Target, the nucleoside diphosphate kinase regulator from Gammaproteobacteria: MNLEPEIFICETDYDQLNSFLSRQASNQDIHLLMAELDRAEIIPTNEMPDNVVRMYSEVTFTVSTTGKTFSAQLVYPNEVSSRDTISILSPVGSALLGLSVGQSIEWPLSIDRRTLVKIENVNNSHIDK

Starting binder, a 124-residue nanobody: QVQLVESGGGLVQAGGSLTLSCVASGRTSNIVAMGWFRQAPGKEREFVAAINKFFEDINYADSVKGRFTISRDDAKNTVYLQMNSLKPEETAVYYCAADLRGSSTRRGSFETYWGQGTQVTVSS

Modelled complex:
Amino acid sequence: MNLEPEIFICETDYDQLNSFLSRQASNQDIHLLMAELDRAEIIPTNEMPDNVVRMYSEVTFTVSTTGKTFSAQLVYPNEVSSRDTISILSPVGSALLGLSVGQSIEWPLSIDRRTLVKIENVNNSHIDK
Amino acid sequence: QVQLVESGGGLVQAGGSLTLSCVASGRTSNIVAMGWFRQAPGKEREFVAAINKFFEDINYADSVKGRFTISRDDAKNTVYLQMNSLKPEETAVYYCAADLRGSSTRRGSFETYWGQGTQVTVSS
């Protein structure tokens, strides 16, 4: 049925993301994020593991075929400021939310080839709670 | 839904150069990769080059490495293929393609969209 990794979203992020989505006018580009929210397991914020990607997480991930490592902070679209931030509405951003260190997702390398993107590190130390 | 429109094809002498362009419109924010394929008469469509939007990975078919360069302009939702030192056997219809992250519930679901193609003819 569903072969994708289990994902977790804390109640705080879930509420804030839904509030954000409700305010989007002409919001055809929200479908990816809505799909991720629909399938996520929602847990109390105080029970959220430290190794799970949240809003504002600093995430390090590796593309398996090239070995390249990327680091970025997951943010809302109006907070994108440099290549060190990823919008939650972007294809990459919506795919990272709720993943844990060690999990991988499949991603296109080229039109006919795929790679794996693996979560190497999640830093949540700057996030309240 | 995206629409892809190619341009820049035409007739060129062997050893010459052309630059192809592909402009994407529609739900372009979901595009994760763009690239070029080509189909010569009587042959199967074959991969030429692709560029990944986020990871900046570029891949070429062995037959074009060193002669073709793919690049992109995110502000214009456009990908380019600079083709140098063209050979007669590279006569083909060149197609732009894009992978979009799909709206299905499966993470890792991607949909491929194709342009109408542009003819490149390399005369000897």

Numbering is sequential along each chain, not by an antibody scheme. The site includes hydrophobic target strand residues (Phe61, Val63, Phe70, Ile86), a stretch from Trp107 into the Ile111 loop, and a helix bearing Leu32 and Glu36. Every structure and binding outcome here comes from computation, not from experiment.

## Trial 1

D99L/S103V/T112L alters CDR3. Binder Asp99 contacts target Pro108 and Ile111 and salt-bridges Arg114, Ser103 meets target His31, and Thr112 grazes target Ile111. Scoring suggests much better binding, making this the best design so far.

Leu99 keeps the packing without the salt bridge, Val103 adds target Leu32, and Leu112 remains peripheral. Nonpolar side chains may suit these hydrophobic partners, though no substitution is isolated.

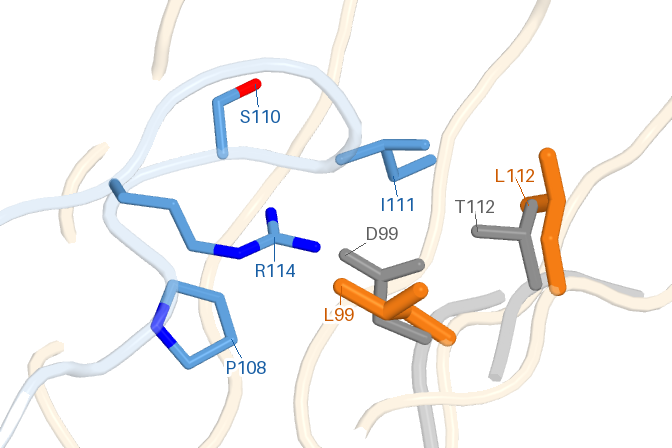
D99L/T112L near target Pro108, Ile111 and Arg114, with old side chains gray, new ones orange and target residues blue. These views use one predicted model apiece and draw its polar contacts as dashes; the description keeps to bonds found in a majority of the models.

## Trial 2

In D57E/F110Y/E111K, binder Asp57 starts against target Lys68 and Leu109, Phe110 against target Trp107 and Pro108, and Glu111 without a steady partner. Carrying these, the binder is probably much weaker than the best design so far.

Glu57 lacks the salt bridge to target Lys68, and Tyr110 leaves target Trp107. Either loss could matter.

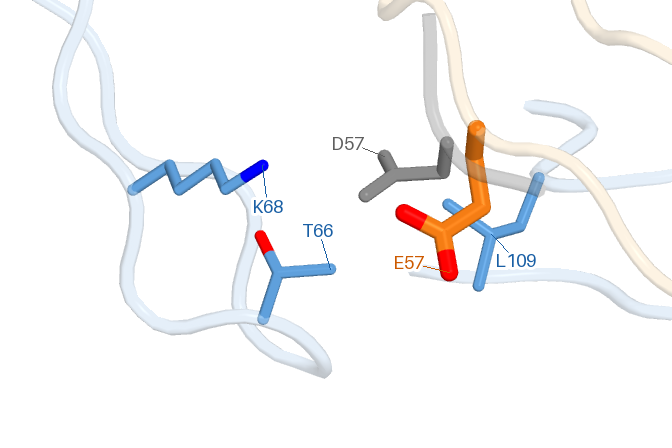
D57E beside target Thr66, Lys68 and Leu109.

## Trial 3

F54M/D57P/G108L replaces binder Phe54, which rests on target Phe61, Ile86 and Val92, the salt-bridging Asp57, and Gly108, which skims target Glu106. Computed binding is essentially unaltered, and the substitutions are dropped.

Met54 loses target Phe61 and Pro57 has no steady contact, while Leu108 reaches target Ile105. Gains may offset losses.

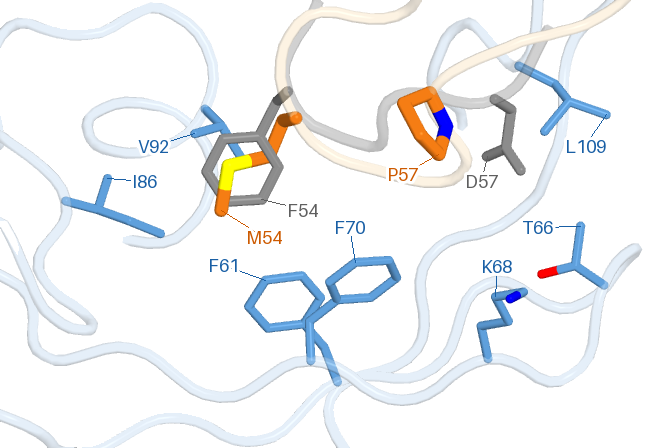
F54M/D57P near target Phe61, Lys68, Ile86 and Val92.

## Trial 4

A97Q/V103K/G108L changes binder Val103, seated on target His31 and Leu32, and Ala97 and Gly108, just reaching target Ile111 and Glu106 respectively. Scoring suggests far poorer binding.

The complex cannot be modelled reliably, so contacts offer no explanation.

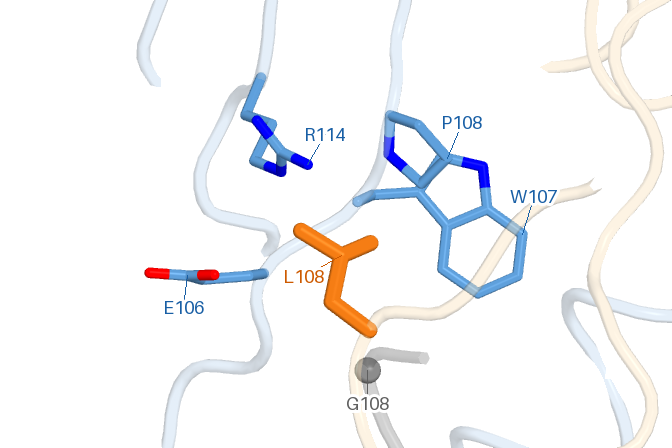
G108L with target Glu106, Trp107 and Pro108.

## Trial 5

Before A33F/F55Y/F110W, binder Ala33 grazes target Ile111, Phe55 nestles among target Phe61, Val63, Phe70, Trp107 and Val117, and Phe110 meets target Trp107 and Pro108. With these substitutions, the binder is predicted to be much weaker.

Phe33 and Trp110 gain contacts, but Tyr55 leaves the hydrophobic pocket. Its hydroxyl may be costly to bury, or the larger rings elsewhere may displace CDR2.

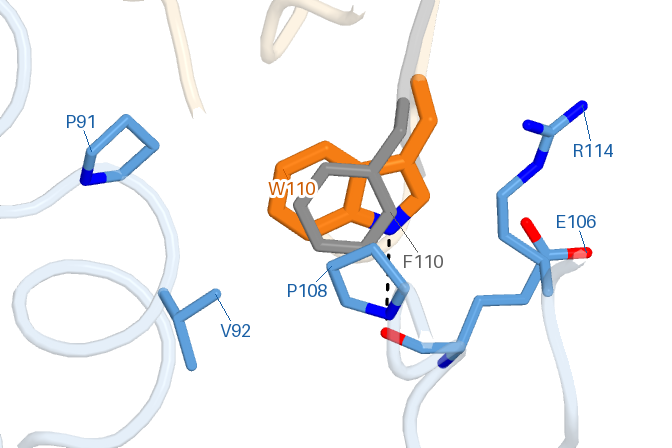
F110W near target Pro91, Glu106 and Pro108, with the old binder laid onto the new pose.

## Trial 6

N30L/R106G replaces binder Asn30, which touches target Leu32, and Arg106, which brushes target Glu4 and Arg39. Computed binding stays about the same, and neither is kept.

Leu30 adds target Asp29 and Gly106 remains marginal, suggesting that binder Arg106 contributes little.

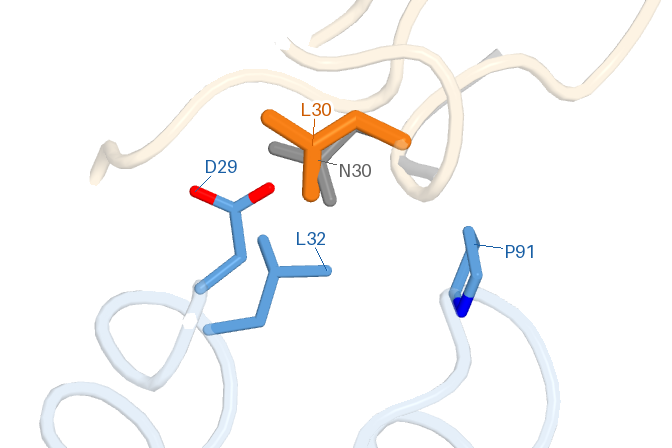
N30L beside target Asp29, Leu32 and Pro91.

## Trial 7

D57E/F110Y revisits binder Asp57, paired with target Lys68, and Phe110, against target Trp107 and Pro108. Scoring suggests much poorer binding.

Glu57 retains the salt bridge this time. Tyr110 hydrogen-bonds to the backbone of target Glu106 but again loses Trp107, making the tyrosine the likelier cause.

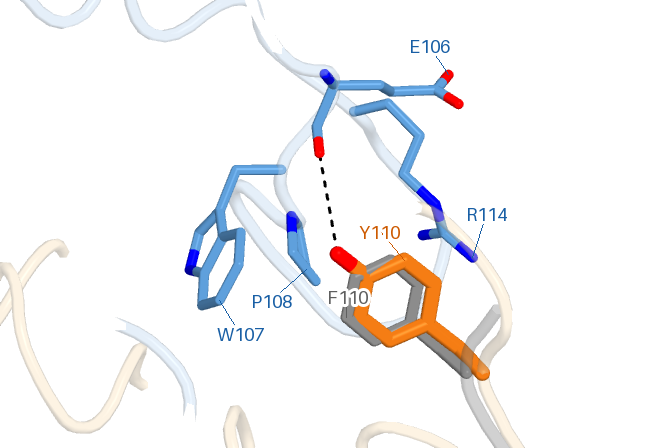
F110Y near target Glu106, Trp107 and Pro108.

## Trial 8

G35R/D57L/R106K replaces the binder's salt-bridging Asp57 and two lightly engaged residues: Gly35 near target Ile111, and Arg106 near target Glu4 and Arg39. The resulting binder is expected to be far weaker.

No dependable pose emerges. Arginine may not fit where glycine sits, but no contacts confirm this.

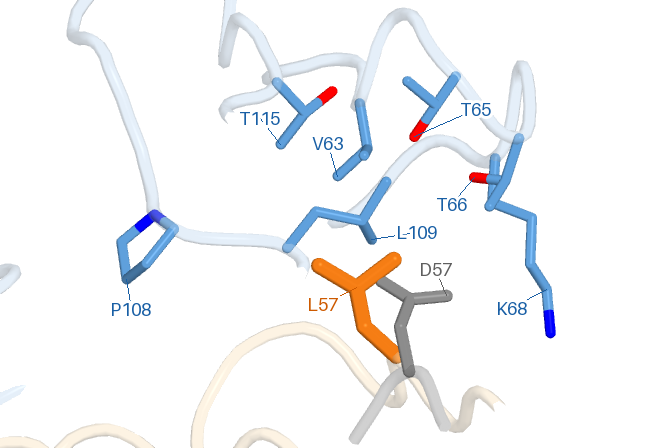
D57L with target Thr66, Lys68 and Leu109.

## Trial 9

In S29A/N52K/T105S, binder Ser29 initially skims target Asp29 and Pro91, Asn52 hydrogen-bonds to the backbone of target Pro108, and the Thr105 backbone bonds to target Arg39. Computed binding is weaker.

Both hydrogen bonds survive, but binder Phe54 moves off target Phe61 and Ile86. The longer Lys52 may disturb its seating.

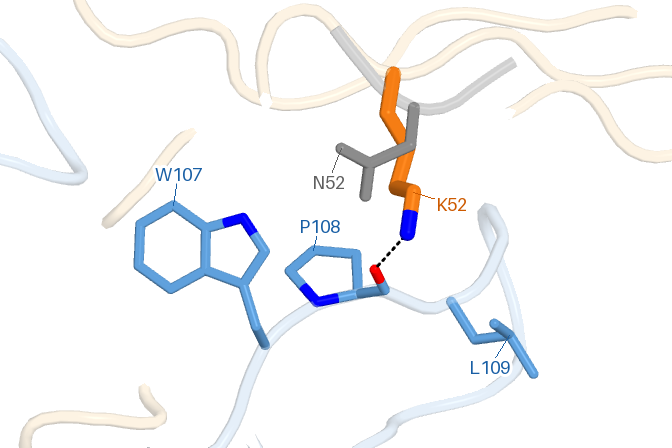
N52K beside target Trp107, Pro108 and Leu109.

## Trial 10

A33V/G102V/R106G changes three binder residues with only glancing contacts: Ala33 at target Ile111, Gly102 at target Leu32, and Arg106 at target Glu4 and Arg39. Scoring suggests better binding, and all three enter the best design so far.

Val33 packs against target Ser110 and Ile111, and binder Leu112 also settles onto that isoleucine. Binder Asn52 gains a hydrogen bond to the backbone of target Leu109. Val102 and Gly106 touch little, so a closer fit around the target loop is the plausible reason.

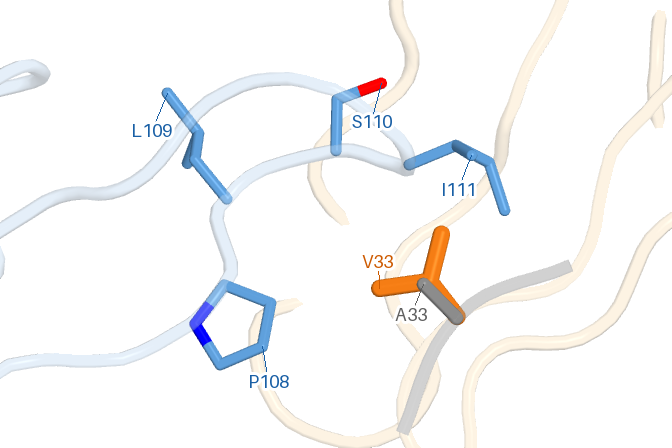
A33V near target Leu109, Ser110 and Ile111.

## Trial 11

F54R/F55I/V103I replaces both binder phenylalanines on the target's hydrophobic strands, plus Val103, which touches target His31, Leu32 and Ala35. Carrying these, the binder is predicted to be much weaker.

Neither Arg54 nor Ile55 reaches target Phe61, Ile55 also loses target Trp107 and Val117, and Ile103 keeps only target His31. Reduced hydrophobic packing probably explains the decline.

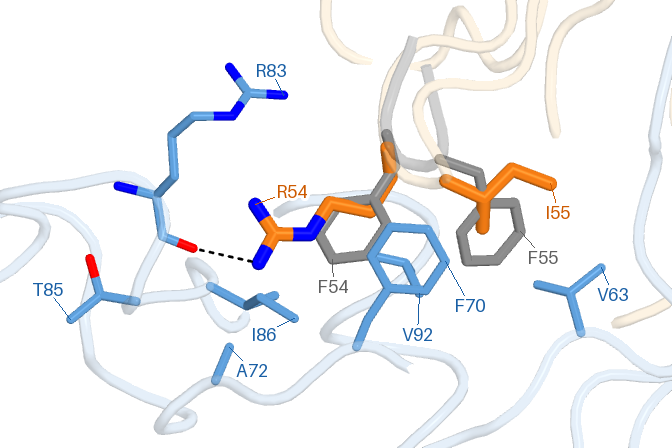
F54R/F55I among target Val63, Phe70, Arg83 and Ile86.

## Trial 12

R101F/G106Q/F110L alters CDR3. Binder Arg101 lies along target Leu32, Pro91, Ala95 and Trp107, salt-bridges Glu36, and hydrogen-bonds to Ser94 and the Pro91 backbone. Binder Gly106 has no partner, and Phe110 meets target Trp107 and Pro108. Computed binding is far weaker.

The pose shifts. Phe101 cannot make arginine's polar bonds, and Leu110 loses target Trp107, apparently outweighing the new Gln106 contacts with target Leu99 and Ile105.

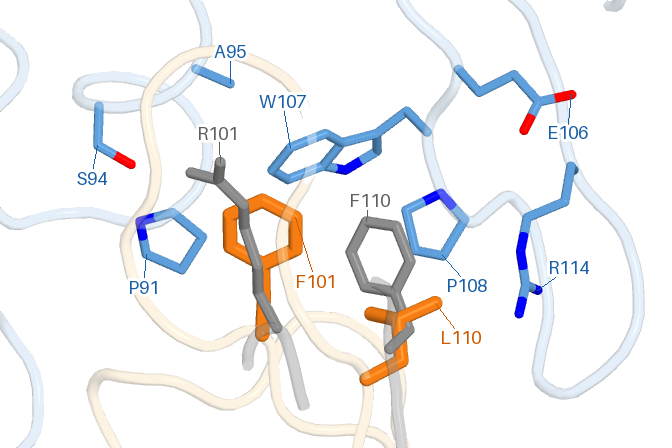
R101F/F110L near target Pro91, Trp107 and Pro108.

## Trial 13

R101L/G106Y/R107M replaces the binder's unengaged Gly106 and both arginines paired with target Glu36. Scoring suggests poorer binding.

Leu101 preserves most of the packing and Tyr106 finds target Pro5 and Ile105, but Met107 has no steady partner. Nonpolar contact seems not to repay the lost salt bridges.

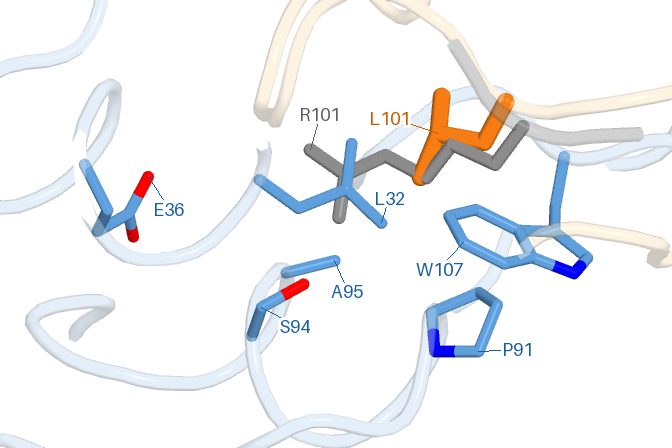
R101L with target Leu32, Glu36, Pro91 and Trp107.

## Trial 14

Before R107P/L112F, binder Arg107 pairs with target Glu36 and touches Ala95 and Ile105, while Leu112 rests on target Ile111. The substituted binder is expected to be weaker than the best design so far.

Phe112 keeps its partner, whereas Pro107 touches only target Glu4. Losing the salt bridge or constraining the backbone may be responsible.

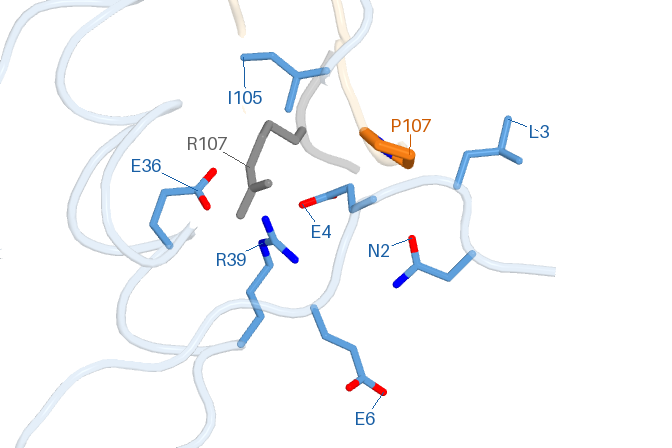
R107P near target Glu4, Glu36 and Arg39.

## Trial 15

R101N/V102L changes binder Arg101, which spans target Glu36, Pro91 and Trp107, and Val102, which grazes target Leu32. The computed result is weaker binding.

Asn101 keeps only target Pro91, and Leu102 stays peripheral. Asparagine probably lacks both the reach and the charge suited to this spot.

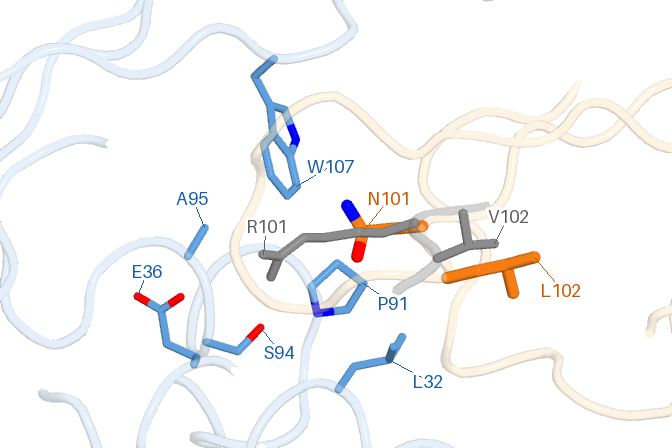
R101N/V102L beside target Leu32, Glu36 and Pro91.

## Trial 16

F54P/N59S/V102M replaces binder Phe54, now against target Phe61, Phe70, Ile86 and Val92, along with Asn59, brushing target Leu109 and Ser110, and Val102, brushing target Leu32. Scoring suggests poorer binding.

Pro54 retains only target Val92 while the other two remain marginal, pointing to the missing ring as the likely cause.

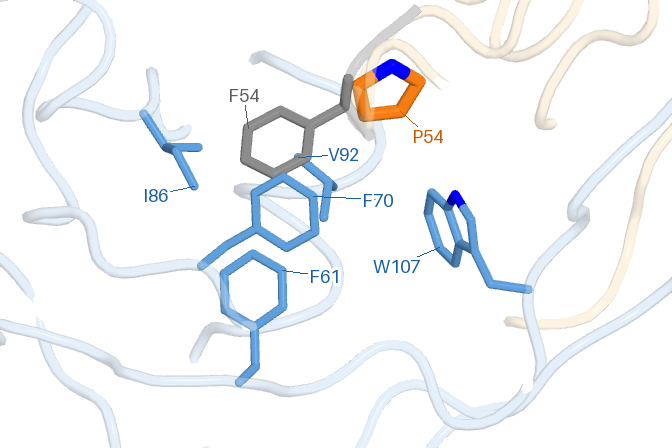
F54P among target Phe61, Phe70, Ile86 and Val92.

## Trial 17

D57E/G108P changes binder Asp57, against target Lys68 and Leu109, and Gly108, which has no steady contact. Carrying both, the binder is predicted to be stronger and becomes the best design so far.

Glu57 keeps the salt bridge and adds target Thr66. Binder Pro108 meets target Leu32 and Ala35 and may stiffen CDR3, although binder Arg101 loses its hydrogen bonds to target Pro91 and Ser94. Neither substitution is isolated, but tolerance of Glu57 here further implicates F110Y in trials 2 and 7.

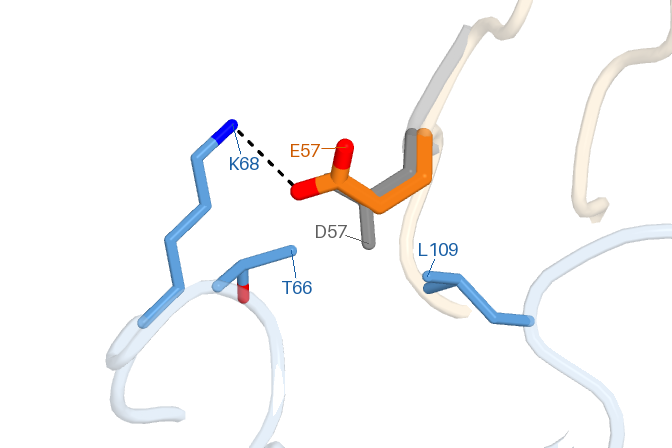
D57E with target Thr66, Lys68 and Leu109.

## Trial 18

G35D/F55Y/R101N replaces binder Gly35 near target Ile111, Phe55 in the hydrophobic pocket, and Arg101 opposite target Glu36. Computed binding is far weaker.

Asp35 bonds to the backbone of target Ile111 but approaches the like charge of target Asp112. Tyr55 loses target Val63, Trp107 and Val117, and Asn101 loses the salt bridge. All three may contribute.

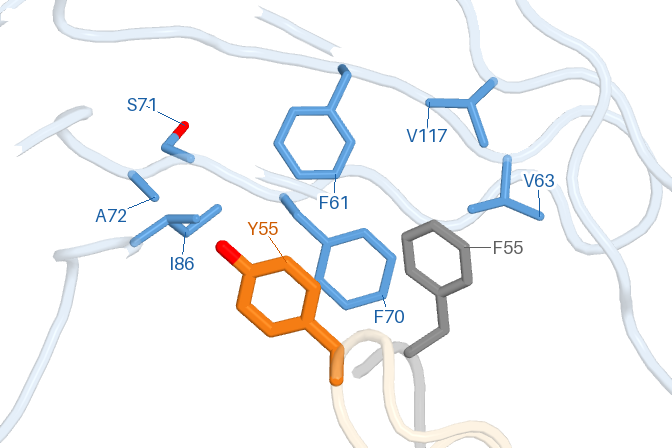
F55Y near target Phe61, Val63, Phe70 and Val117.

## The resulting design

The best design overall comes from trial 17 and carries A33V/D57E/D99L/G102V/S103V/R106G/G108P/T112L. It is predicted to bind far better than the start, with a confidently modelled interface.

Final sequence: QVQLVESGGGLVQAGGSLTLSCVASGRTSNIVVMGWFRQAPGKEREFVAAINKFFEEINYADSVKGRFTISRDDAKNTVYLQMNSLKPEETAVYYCAALLRVVSTGRPSFELYWGQGTQVTVSS

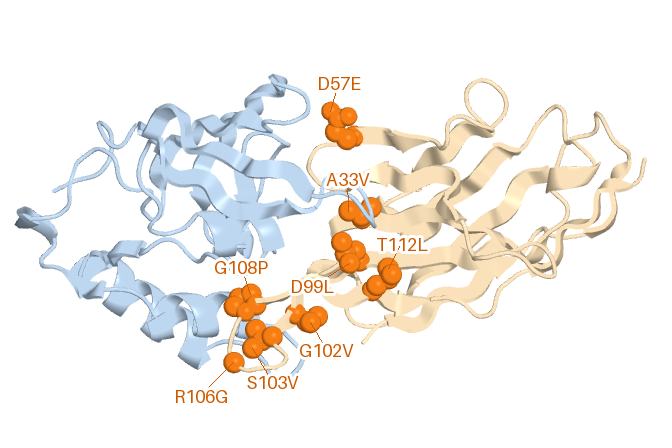
The whole final complex, target pale blue and binder pale orange, with side chains that differ from the start as orange spheres.

The predictions favor phenylalanines at binder positions 54 and 55 on the target's hydrophobic strands, and another at 110 against target Trp107. They favor binder arginines at 101 and 107 facing target Glu36, and Asn52 along the target loop's backbone. An acid at binder position 57 suits target Lys68, though trial 3 suggests its loss can be offset.

The predicted gains come in combinations that bring modest nonpolar side chains to the binder: Val33, Leu99 and Leu112 around target Pro108 and Ile111, and binder Val103 and Pro108 on the target helix. Although substitutions are only tested in groups, the predictions argue against tyrosine at binder positions 55 or 110, charge at 35, and replacing Arg101 or Arg107 with neutral residues.